# Fitting a helical minibinder to an arginine-rich surface

How does a small protein grip a surface made largely of loops rich in arginine, glycine and proline? Arginine is charged, flexible and costly to pull out of water, glycine offers only backbone, and proline presents a rigid, nonpolar ring. This is the problem posed by our target, a dinitrogenase iron-molybdenum cofactor biosynthesis domain-containing protein from Candidatus Bathyarchaeota archaeon.

Target sequence: MRNMENSFSASGYGRGSGYGRRRGGMPPGAPPMPYPPQPMQPPKIPTGTFKVAIACEGNGGLDDVVSPRFGRCPAFTIVTIENRAVKNVEVMPNQAVYAARGAGIAAVQALASRGVNIIAAGRFGPWASSASAQFGIQLLIVPPGMRVRDAINAHILARR

Starting 84-residue minibinder: NLDELRARFRSLFDEAVSDIEELRREVRDFVADVRRFFGSGDGVTEAQARRLRREYGYILDTIEDIDYLVLMMIIVDQQIRQAQ

This is the structural model for those sequences.
């Protein structure tokens, strides 16, 4: 990657910013974004009623398996938890699966519009992580291939 | 402080290297599927076409992730230089 040289003026705002063709991003020298790319922390499980979306490899449901990738999984299983029990299960097809760009951001936005509080998948990219932080959505990394039901029981409902 | 900035740079760098390695796997898998699906001589099924497009999407996502990490590395590098 050629960007490690100081051959471009990334620091000067309004005066020939080099690599600073920020494609909707922040200018150089601006305050850090509130969602830097960092290792994700385990979620704090909310009290009361909340929703968990699980990225699925198939058409969704509790017997589907967790997808290794978040943004282009075919479907999400959205589970409403109330009083430490599953109250409702719904499936949302992922409209971002074939997006040319920005699939992770679009998927986060769609889940945010459904009131999701926690998203579970095998892996999240930094754009998805940044978008989820902006919506106050927590991320949970779950081994791919685990059944959705087992992931909920082990990582959401278990109290050890 | 300067130590925190350097640690952040190393973390971004390690993550970028990890994503580059993932990109290599994704391209390898895509090429393998292209060869397998088109090697039959009977054309590509709708299911195979959807899988190829999804696999191509994974490549696009990983490139976008690397672009983000490189941008953050540039920003952090400038902060380090200003703190020295």
């Amino acid at each position: 990657m050629r960007n490690m040289e100081n051959s471009f003026s990334a620091s000067g705002y309004g005066r020939g910013s080099g690599y600073g063709r920020r494609r909707g991003g922040m200018p150089p020298g601006a305050p850090p974004m509130p969602y830097p790319p960092q290792p994700m922390q385990p979620p704090k499980i909310p009290t009361g009623t909340f929703k968990v979306a699980i990225a699925c490899e198939g058409n969704g449901g509790l017997d589907d398996v967790v997808s290794p990738r978040f943004g282009r999984c075919p479907a999400f299983t959205i589970v409403t938890i109330e009083n430490r029990a599953v109250k409702n299960v719904e499936v949302m097809p992922n409209q971002a699966v074939y997006a040319a760009r920005g699939a992770g951001i679009a998927a986060v936005q769609a889940l945010a519009s459904r009131g999701v509080n926690i998203i579970a998948a095998g892996r999240f990219g930094p754009w998805a992580s940044s978008a989820s932080a902006q919506f106050g959505i927590q991320l949970l990394i779950v081994p791919p291939g685990m059944r959705v039901r087992d992931a909920i029981n082990a990582h959401i409902l278990a109290r050890r | 402080n300067l130590d925190e900035l350097r640690a952040r740079f190393r973390s971004l760098f390690d993550e970028a290297v990890s994503d580059i390695e993932e990109l290599r796997r994704e391209v390898r898998d895509f090429v393998a599927d292209v060869r397998r699906f088109f090697g039959s001589g009977d054309g590509v099924t709708e299911a195979q076409a959807r899988r190829l497009r999804r696999e191509y999407g994974y490549i696009l996502d990983t490139i976008e992730d690397i672009d983000y990490l490189v941008l953050m590395m540039i920003i952090v590098d400038q902060q380090i230089r200003q703190a020295q």

All structures and binding effects here are model predictions, so experiments might disagree. Each mutant is built from and compared with the reference, the best design so far. Mutations are always in the binder, and target residues are identified as such.

## R53N + T62Y + E64Q

Q: What happens when R53N + T62Y + E64Q removes two charges from helix 2 and adds a ring?

A: Predicted affinity is essentially unchanged. Neither design can be placed reliably on the target, so there are no contacts to interpret. The start remains the reference.

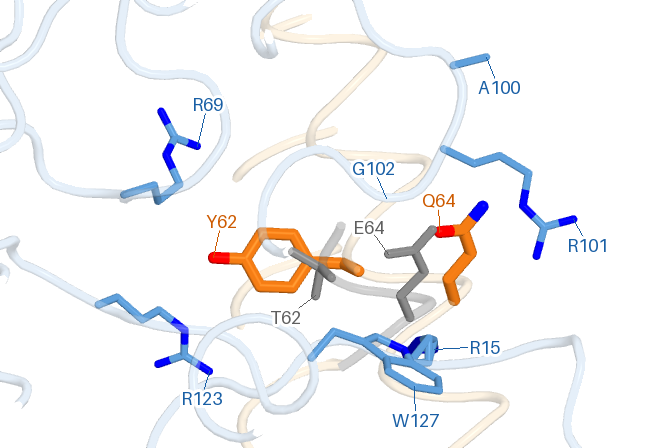
E64Q and T62Y near target R69, R101 and W127, with old side chains gray, new ones orange and target residues blue. In every panel, a dashed line is a polar contact in that particular model; the text goes by what most predictions agree on, which may be fewer bonds.

## Q82E

Q: Does Q82E, an acid near the end of helix 2, make a difference?

A: It is predicted to be harmless but brings no gain, and is dropped. The binder's placement stays uncertain.

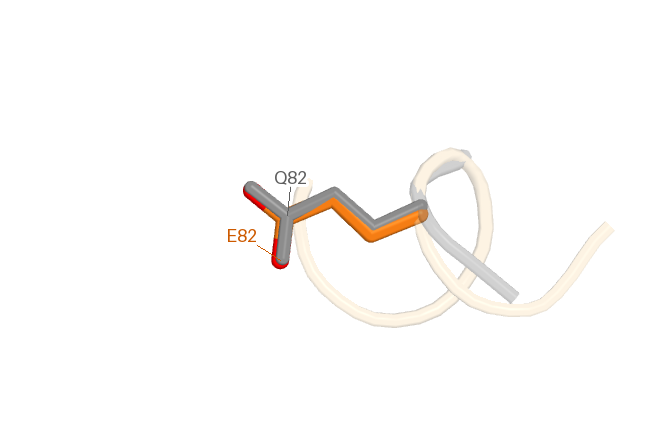
Q82E, with no target residue near enough to draw.

## I66Y + Y68Q

Q: What if I66Y + Y68Q moves a tyrosine along helix 2?

A: The mutant comes out behind in the prediction. Without a dependable pose, the cause is unclear.

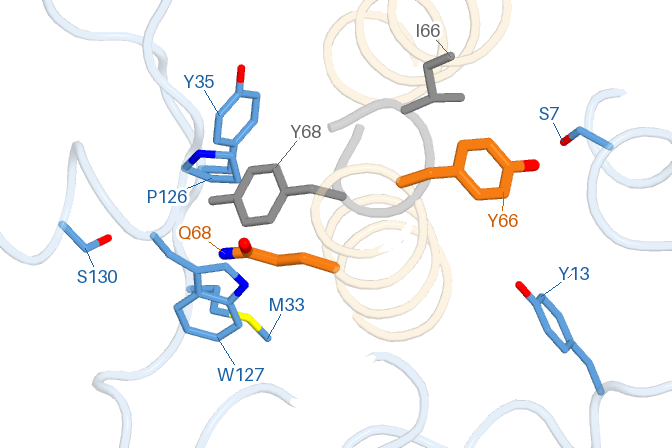
I66Y and Y68Q with target M33, Y35, P126 and W127.

## E26W + L60V + D61M

Q: How does E26W + L60V + D61M fare, trading an acid on each helix for a hydrophobic residue and shortening a leucine?

A: It is computed to be unfavorable. Losing acids might hurt against a basic target, but no reliable contacts support that inference.

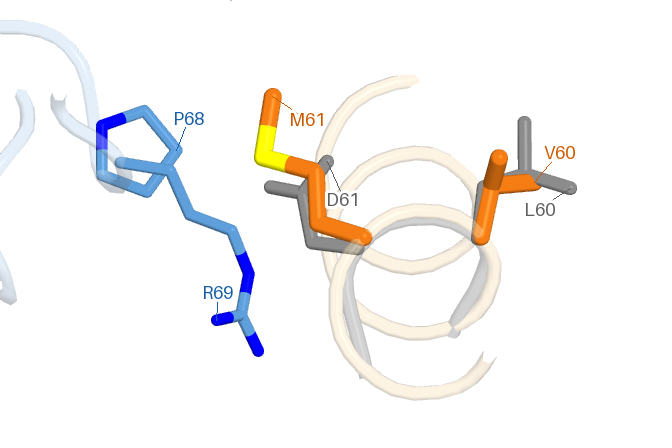
D61M and L60V with target P68 and R69.

## D61Y + D65H + R81A

Q: And D61Y + D65H + R81A, which replaces two helix 2 aspartates with rings and trims an arginine?

A: Predicted affinity decreases. The binding geometry is unresolved, and no single mutation can be blamed.

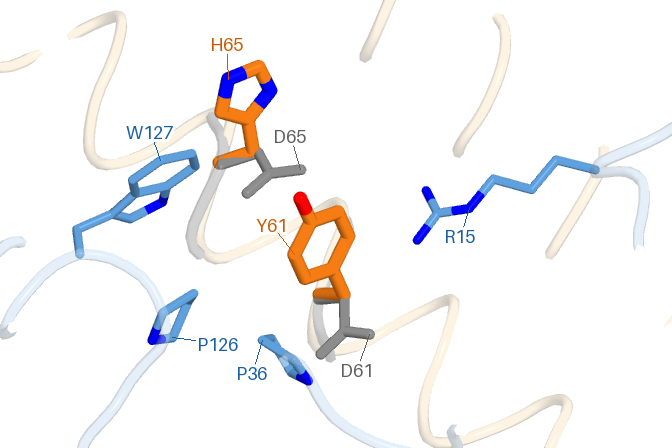
D61Y and D65H with target R15, P126 and W127.

## E15K + D19Y + L60E

Q: What follows when E15K + D19Y + L60E takes acids from helix 1 and adds one to helix 2?

A: The combination is predicted to be harmful. Again, no trustworthy interface is available to explain why.

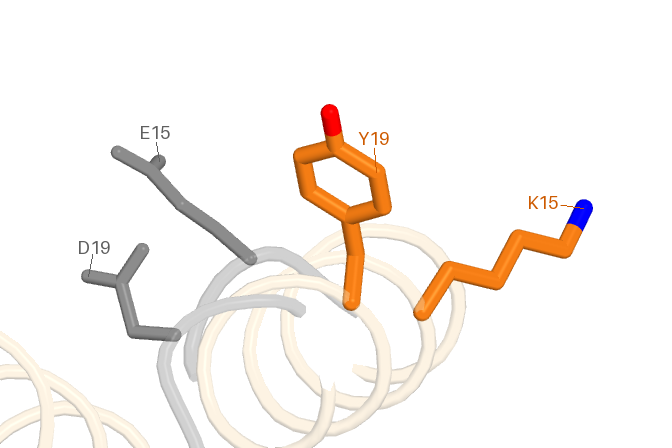
D19Y and E15K, with no target residue within drawing range.

## E64D + Y68H + Q79A

Q: What comes of shrinking three helix 2 side chains with E64D + Y68H + Q79A?

A: The mutant comes out about level in the prediction. It finds no well-defined seat, and the starting design stays the reference.

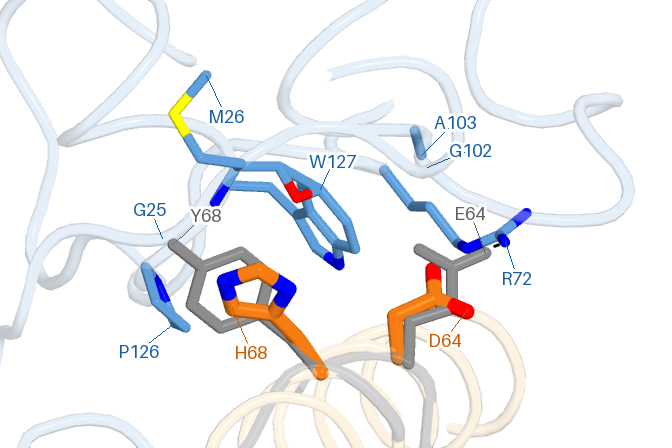
Y68H and E64D with target R72, G102, A103 and W127.

## L69Y

Q: What does L69Y, an aromatic replacement in helix 2, do?

A: Predicted affinity increases, and this mutant becomes the reference. A credible pose now appears, with binder Y69 resting against target P126. Aromatic faces pair well with proline rings, which may help the helix settle into one position.

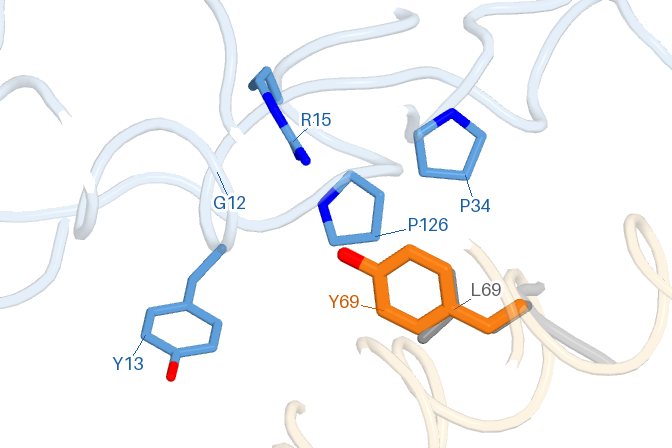
L69Y with target Y13, P34 and P126.

## G57Y

Q: How does G57Y fare, putting a large ring where helix 2 has no side chain?

A: It is computed to be favorable and is kept. Binder G57 offers only a backbone hydrogen bond to target R72. In a shifted pose, the tyrosine lies against target R72 and Y98 and hydrogen-bonds to the latter's backbone. The added surface probably helps, and replacing glycine may also steady the helix.

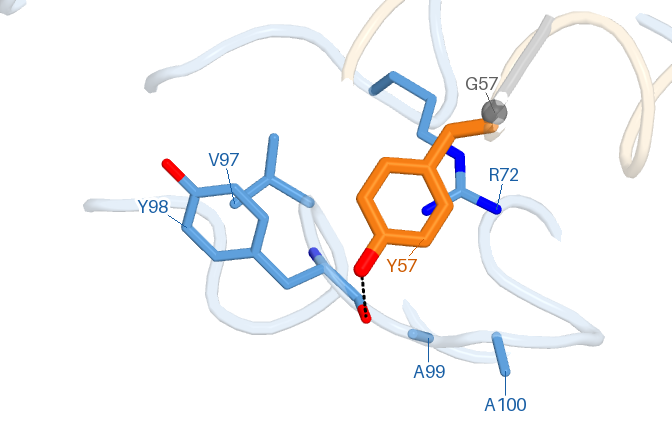
G57Y with target R72, V97 and Y98.

## D65E

Q: D65E keeps a helix 2 charge and adds a methylene. Does length matter?

A: The mutant comes out behind in the prediction. Both acids touch target P126, and the glutamate adds a salt bridge to target R69, while binder M72 gains contact with target Y35. These apparent gains do not explain the result, although the accompanying shift in pose may carry a cost.

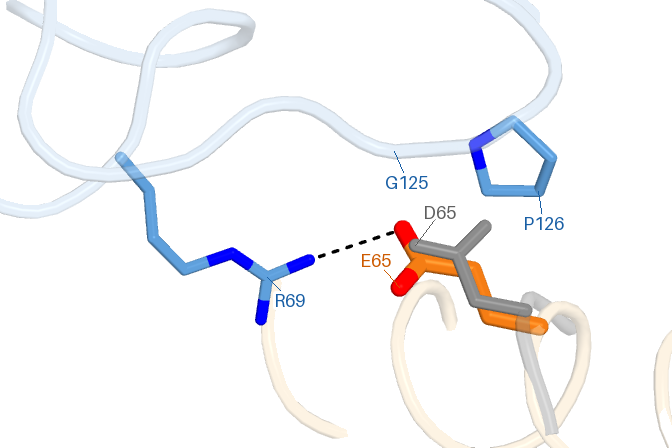
D65E with target R69, G125 and P126.

## R24E + E64D

Q: What about R24E + E64D, a charge reversal on helix 1 and a shorter acid on helix 2?

A: The pair is predicted to be helpful and carries forward. Binder E64 leans on target R101 and hydrogen-bonds to the backbone of target G102. The aspartate bonds to the backbones of both target G102 and A103 and forms a salt bridge with target R72. Its own backbone keeps a hydrogen bond to target W127.

As the pose shifts, binder D61 loses its bridge to target R72, binder Y57 trades target R72 and Y98 for V97, and binder Y58 meets target S67 and P68. The shorter acid plausibly fits this loop better. However, binder position 24, despite making no lasting contact before or after, could contribute through overall charge. E64D also brought no gain earlier, in a different sequence context.

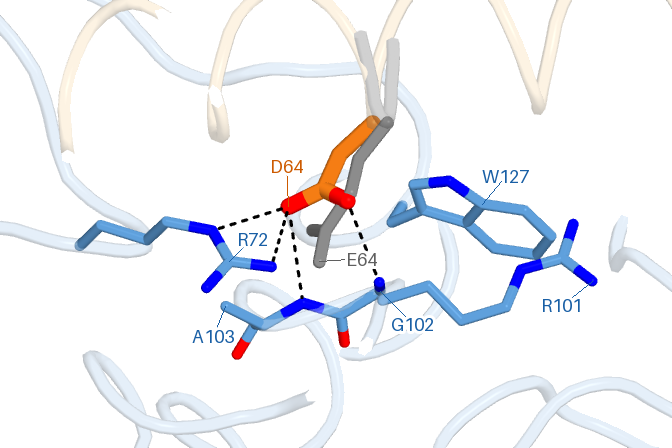
E64D with target R72, R101, G102, A103 and W127.

## E26M + Y68F + L71N

Q: What results when E26M + Y68F + L71N removes an acid and a hydroxyl and adds an amide?

A: This mutant comes out ahead in the prediction and becomes the reference. On helix 2, binder F68 keeps the tyrosine's contacts with target P126 and W127 and adds target M33, a nonpolar setting that may suit phenylalanine. Binder position 71 leaves target W127 and only grazes target R101.

The pose adjusts: binder positions 22 and 26 on helix 1 lose their salt bridges to target R69, while binder D61 gains a hydrogen bond to the backbone of target R72. This mutant alone cannot apportion the credit.

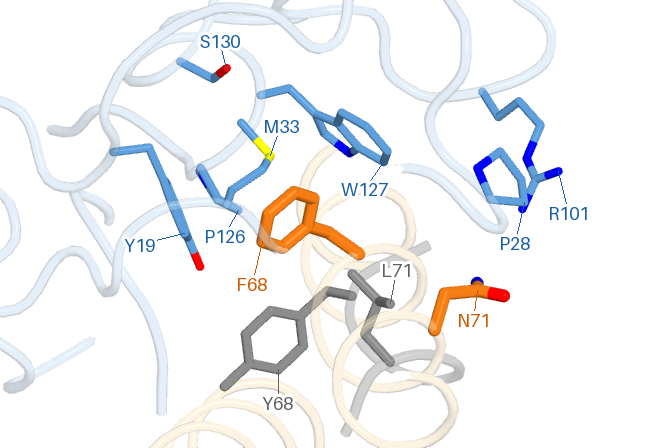
Y68F and L71N with target M33, R101, P126 and W127.

## N71L

Q: What if N71L restores the leucine?

A: Predicted affinity hardly moves, so the reference keeps N71. A faint contact with target R101 gives way to one with target W127, and binder D64 slips off target R101. The previous gain therefore probably comes from E26M, Y68F or both.

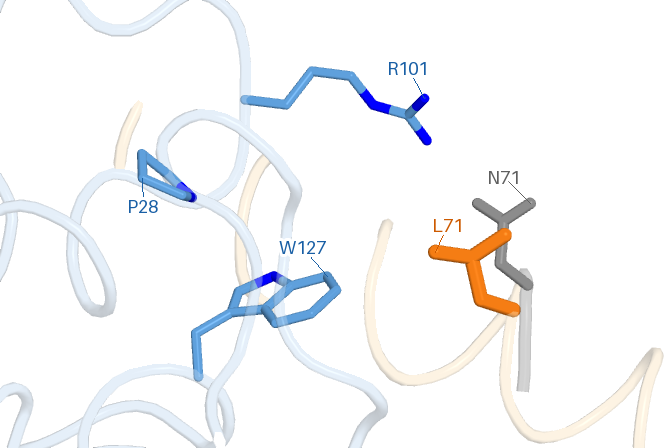
N71L with target P28, R101 and W127.

## E15L + A16R + D61N

Q: How does a less negative binder, E15L + A16R + D61N, compare?

A: It is computed to be unfavorable and docks differently. Binder N61 retains the aspartate's packing and hydrogen bond with target R72, but a neutral amide cannot keep the salt bridge to target R69. That loss is a plausible cause. Binder positions 15 and 16 have no consistent target partners, though their mutations could act through charge or folding.

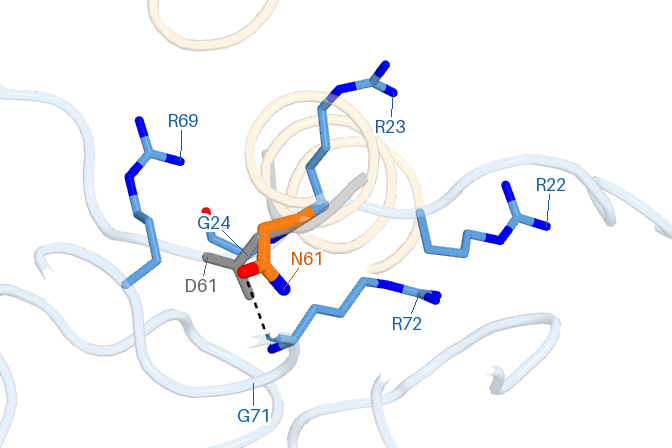
D61N with target R69, G71 and R72.

## Y58W

Q: What is the effect of Y58W, a larger aromatic on helix 2?

A: Predicted affinity decreases sharply. Tryptophan still lies against target P68 and R69, but the tyrosine's hydrogen bond to target S67 disappears. The pose shifts, costing binder R54 its packing with target E57 and binder D61 its bond to the backbone of target R72. Tyrosine's size and hydroxyl both seem suited to this spot.

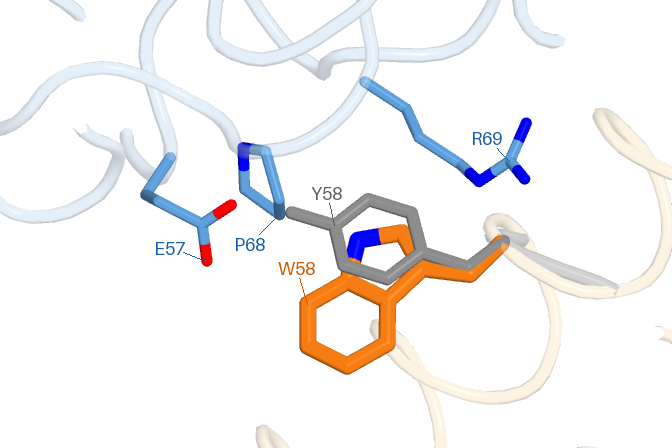
Y58W with target E57, P68 and R69.

## Y57F + L60V + D64E

Q: What do three conservative helix 2 mutations, Y57F + L60V + D64E, add up to?

A: They are predicted to be strongly harmful. In a different pose, the ring at binder position 57 moves from target V97 to R72, while binder position 60 leaves that arginine and merely brushes target A100 and R101. Binder E64 pairs with target R101 but loses the aspartate's links to target R72 and A103. This fits a preference for the shorter acid without isolating it.

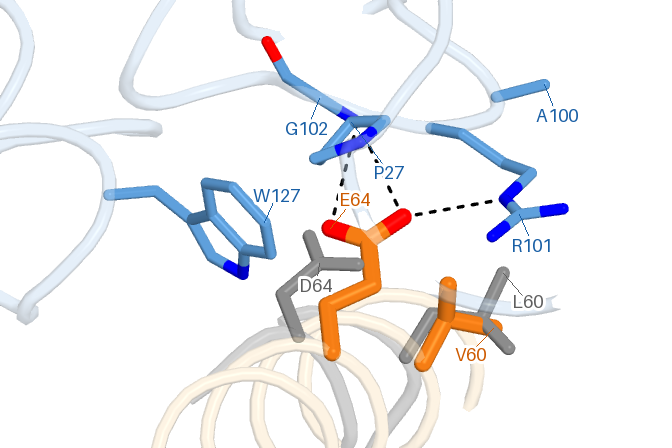
D64E and L60V with target A100, R101, G102 and W127.

## L60E + T62V + Q79M

Q: What if L60E + T62V + Q79M redistributes polarity along helix 2?

A: The change is computed to be neutral, and the reference stands. Binder E60 keeps the leucine's contact with target R72 and adds a salt bridge, and binder E22 regains target R69. Meanwhile, T62V swaps a hydrogen bond to target R69 for simple packing, and Q79M loses a glancing contact with target P32. Gains and losses may cancel.

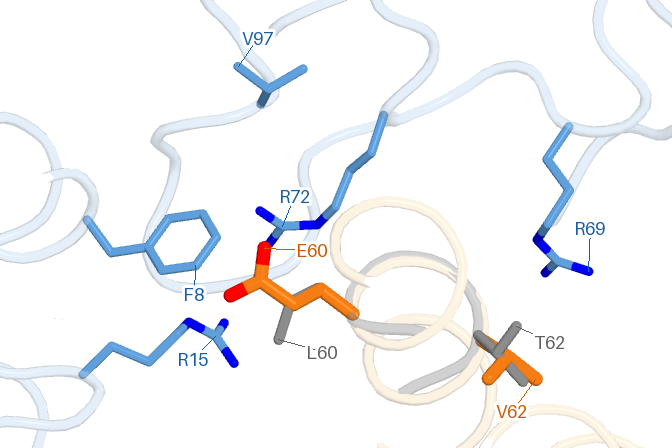
L60E and T62V with target R69, R72 and V97.

## L12I + D64Q + D65E

Q: How does L12I + D64Q + D65E fare, lengthening neighboring acids and neutralizing one, alongside a helix 1 swap?

A: It comes out far behind in the prediction, with an altered binding mode. Binder Q64 only skims target W127, losing the aspartate's network with target R72, R101, G102 and A103. Binder E65 keeps target R69 and P126 and reaches W127, but loses the bridge to target R123. Binder position 12 has no stable target contact either way, so the mutated acids are the likelier cause.

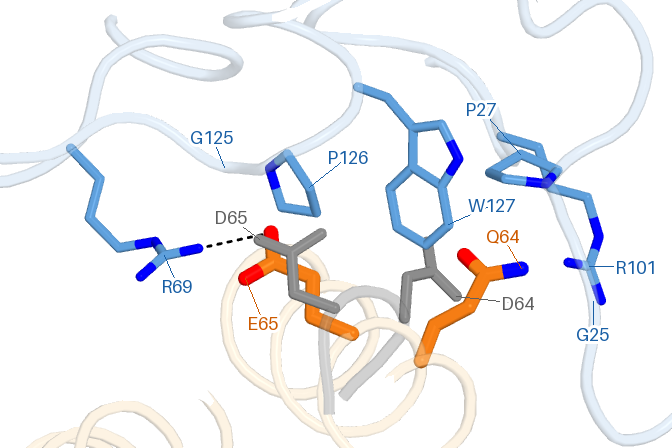
D64Q and D65E with target R69, R101, P126 and W127.

## What this target wants from a binder

The best design carries R24E + E26M + G57Y + E64D + Y68F + L69Y + L71N. It comes out far ahead of the start in the prediction, with a confidently modelled interface.

Final sequence: NLDELRARFRSLFDEAVSDIEELERMVRDFVADVRRFFGSGDGVTEAQARRLRREYYYILDTIDDIDFYVNMMIIVDQQIRQAQ

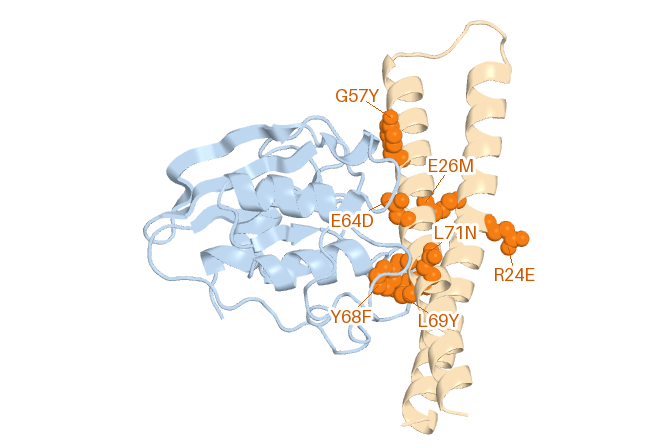
The final complex, with the target pale blue, the binder pale orange and side chains that differ from the start as orange spheres.

The predictions favor a row of short acids along helix 2. Binder D61 pairs with target R69, binder D64 with target R72, binder D65 with target R69 and R123, and binder D67 with target R101. Binder D64 also holds the target backbone at G102 and A103. Further salt bridges, never varied individually, join binder D19 to target R123 and binder R54 to target E57.

They also favor aromatic rings at both ends of that row. At one end, binder Y57 covers target V97, and binder Y58 meets target P68 while hydrogen-bonding to target S67. At the other, binder F68 and Y69 gather around target P126, with the phenylalanine extending to target M33 and W127.

The predictions argue against tryptophan at binder position 58 and glutamate at 65. With less certainty, since the mutations come in groups, they discourage neutralizing position 61 and lengthening or neutralizing 64. Position 71 accepts leucine or asparagine. An extra salt bridge does not guarantee higher predicted affinity: where each charge sits appears to matter as much as its sign.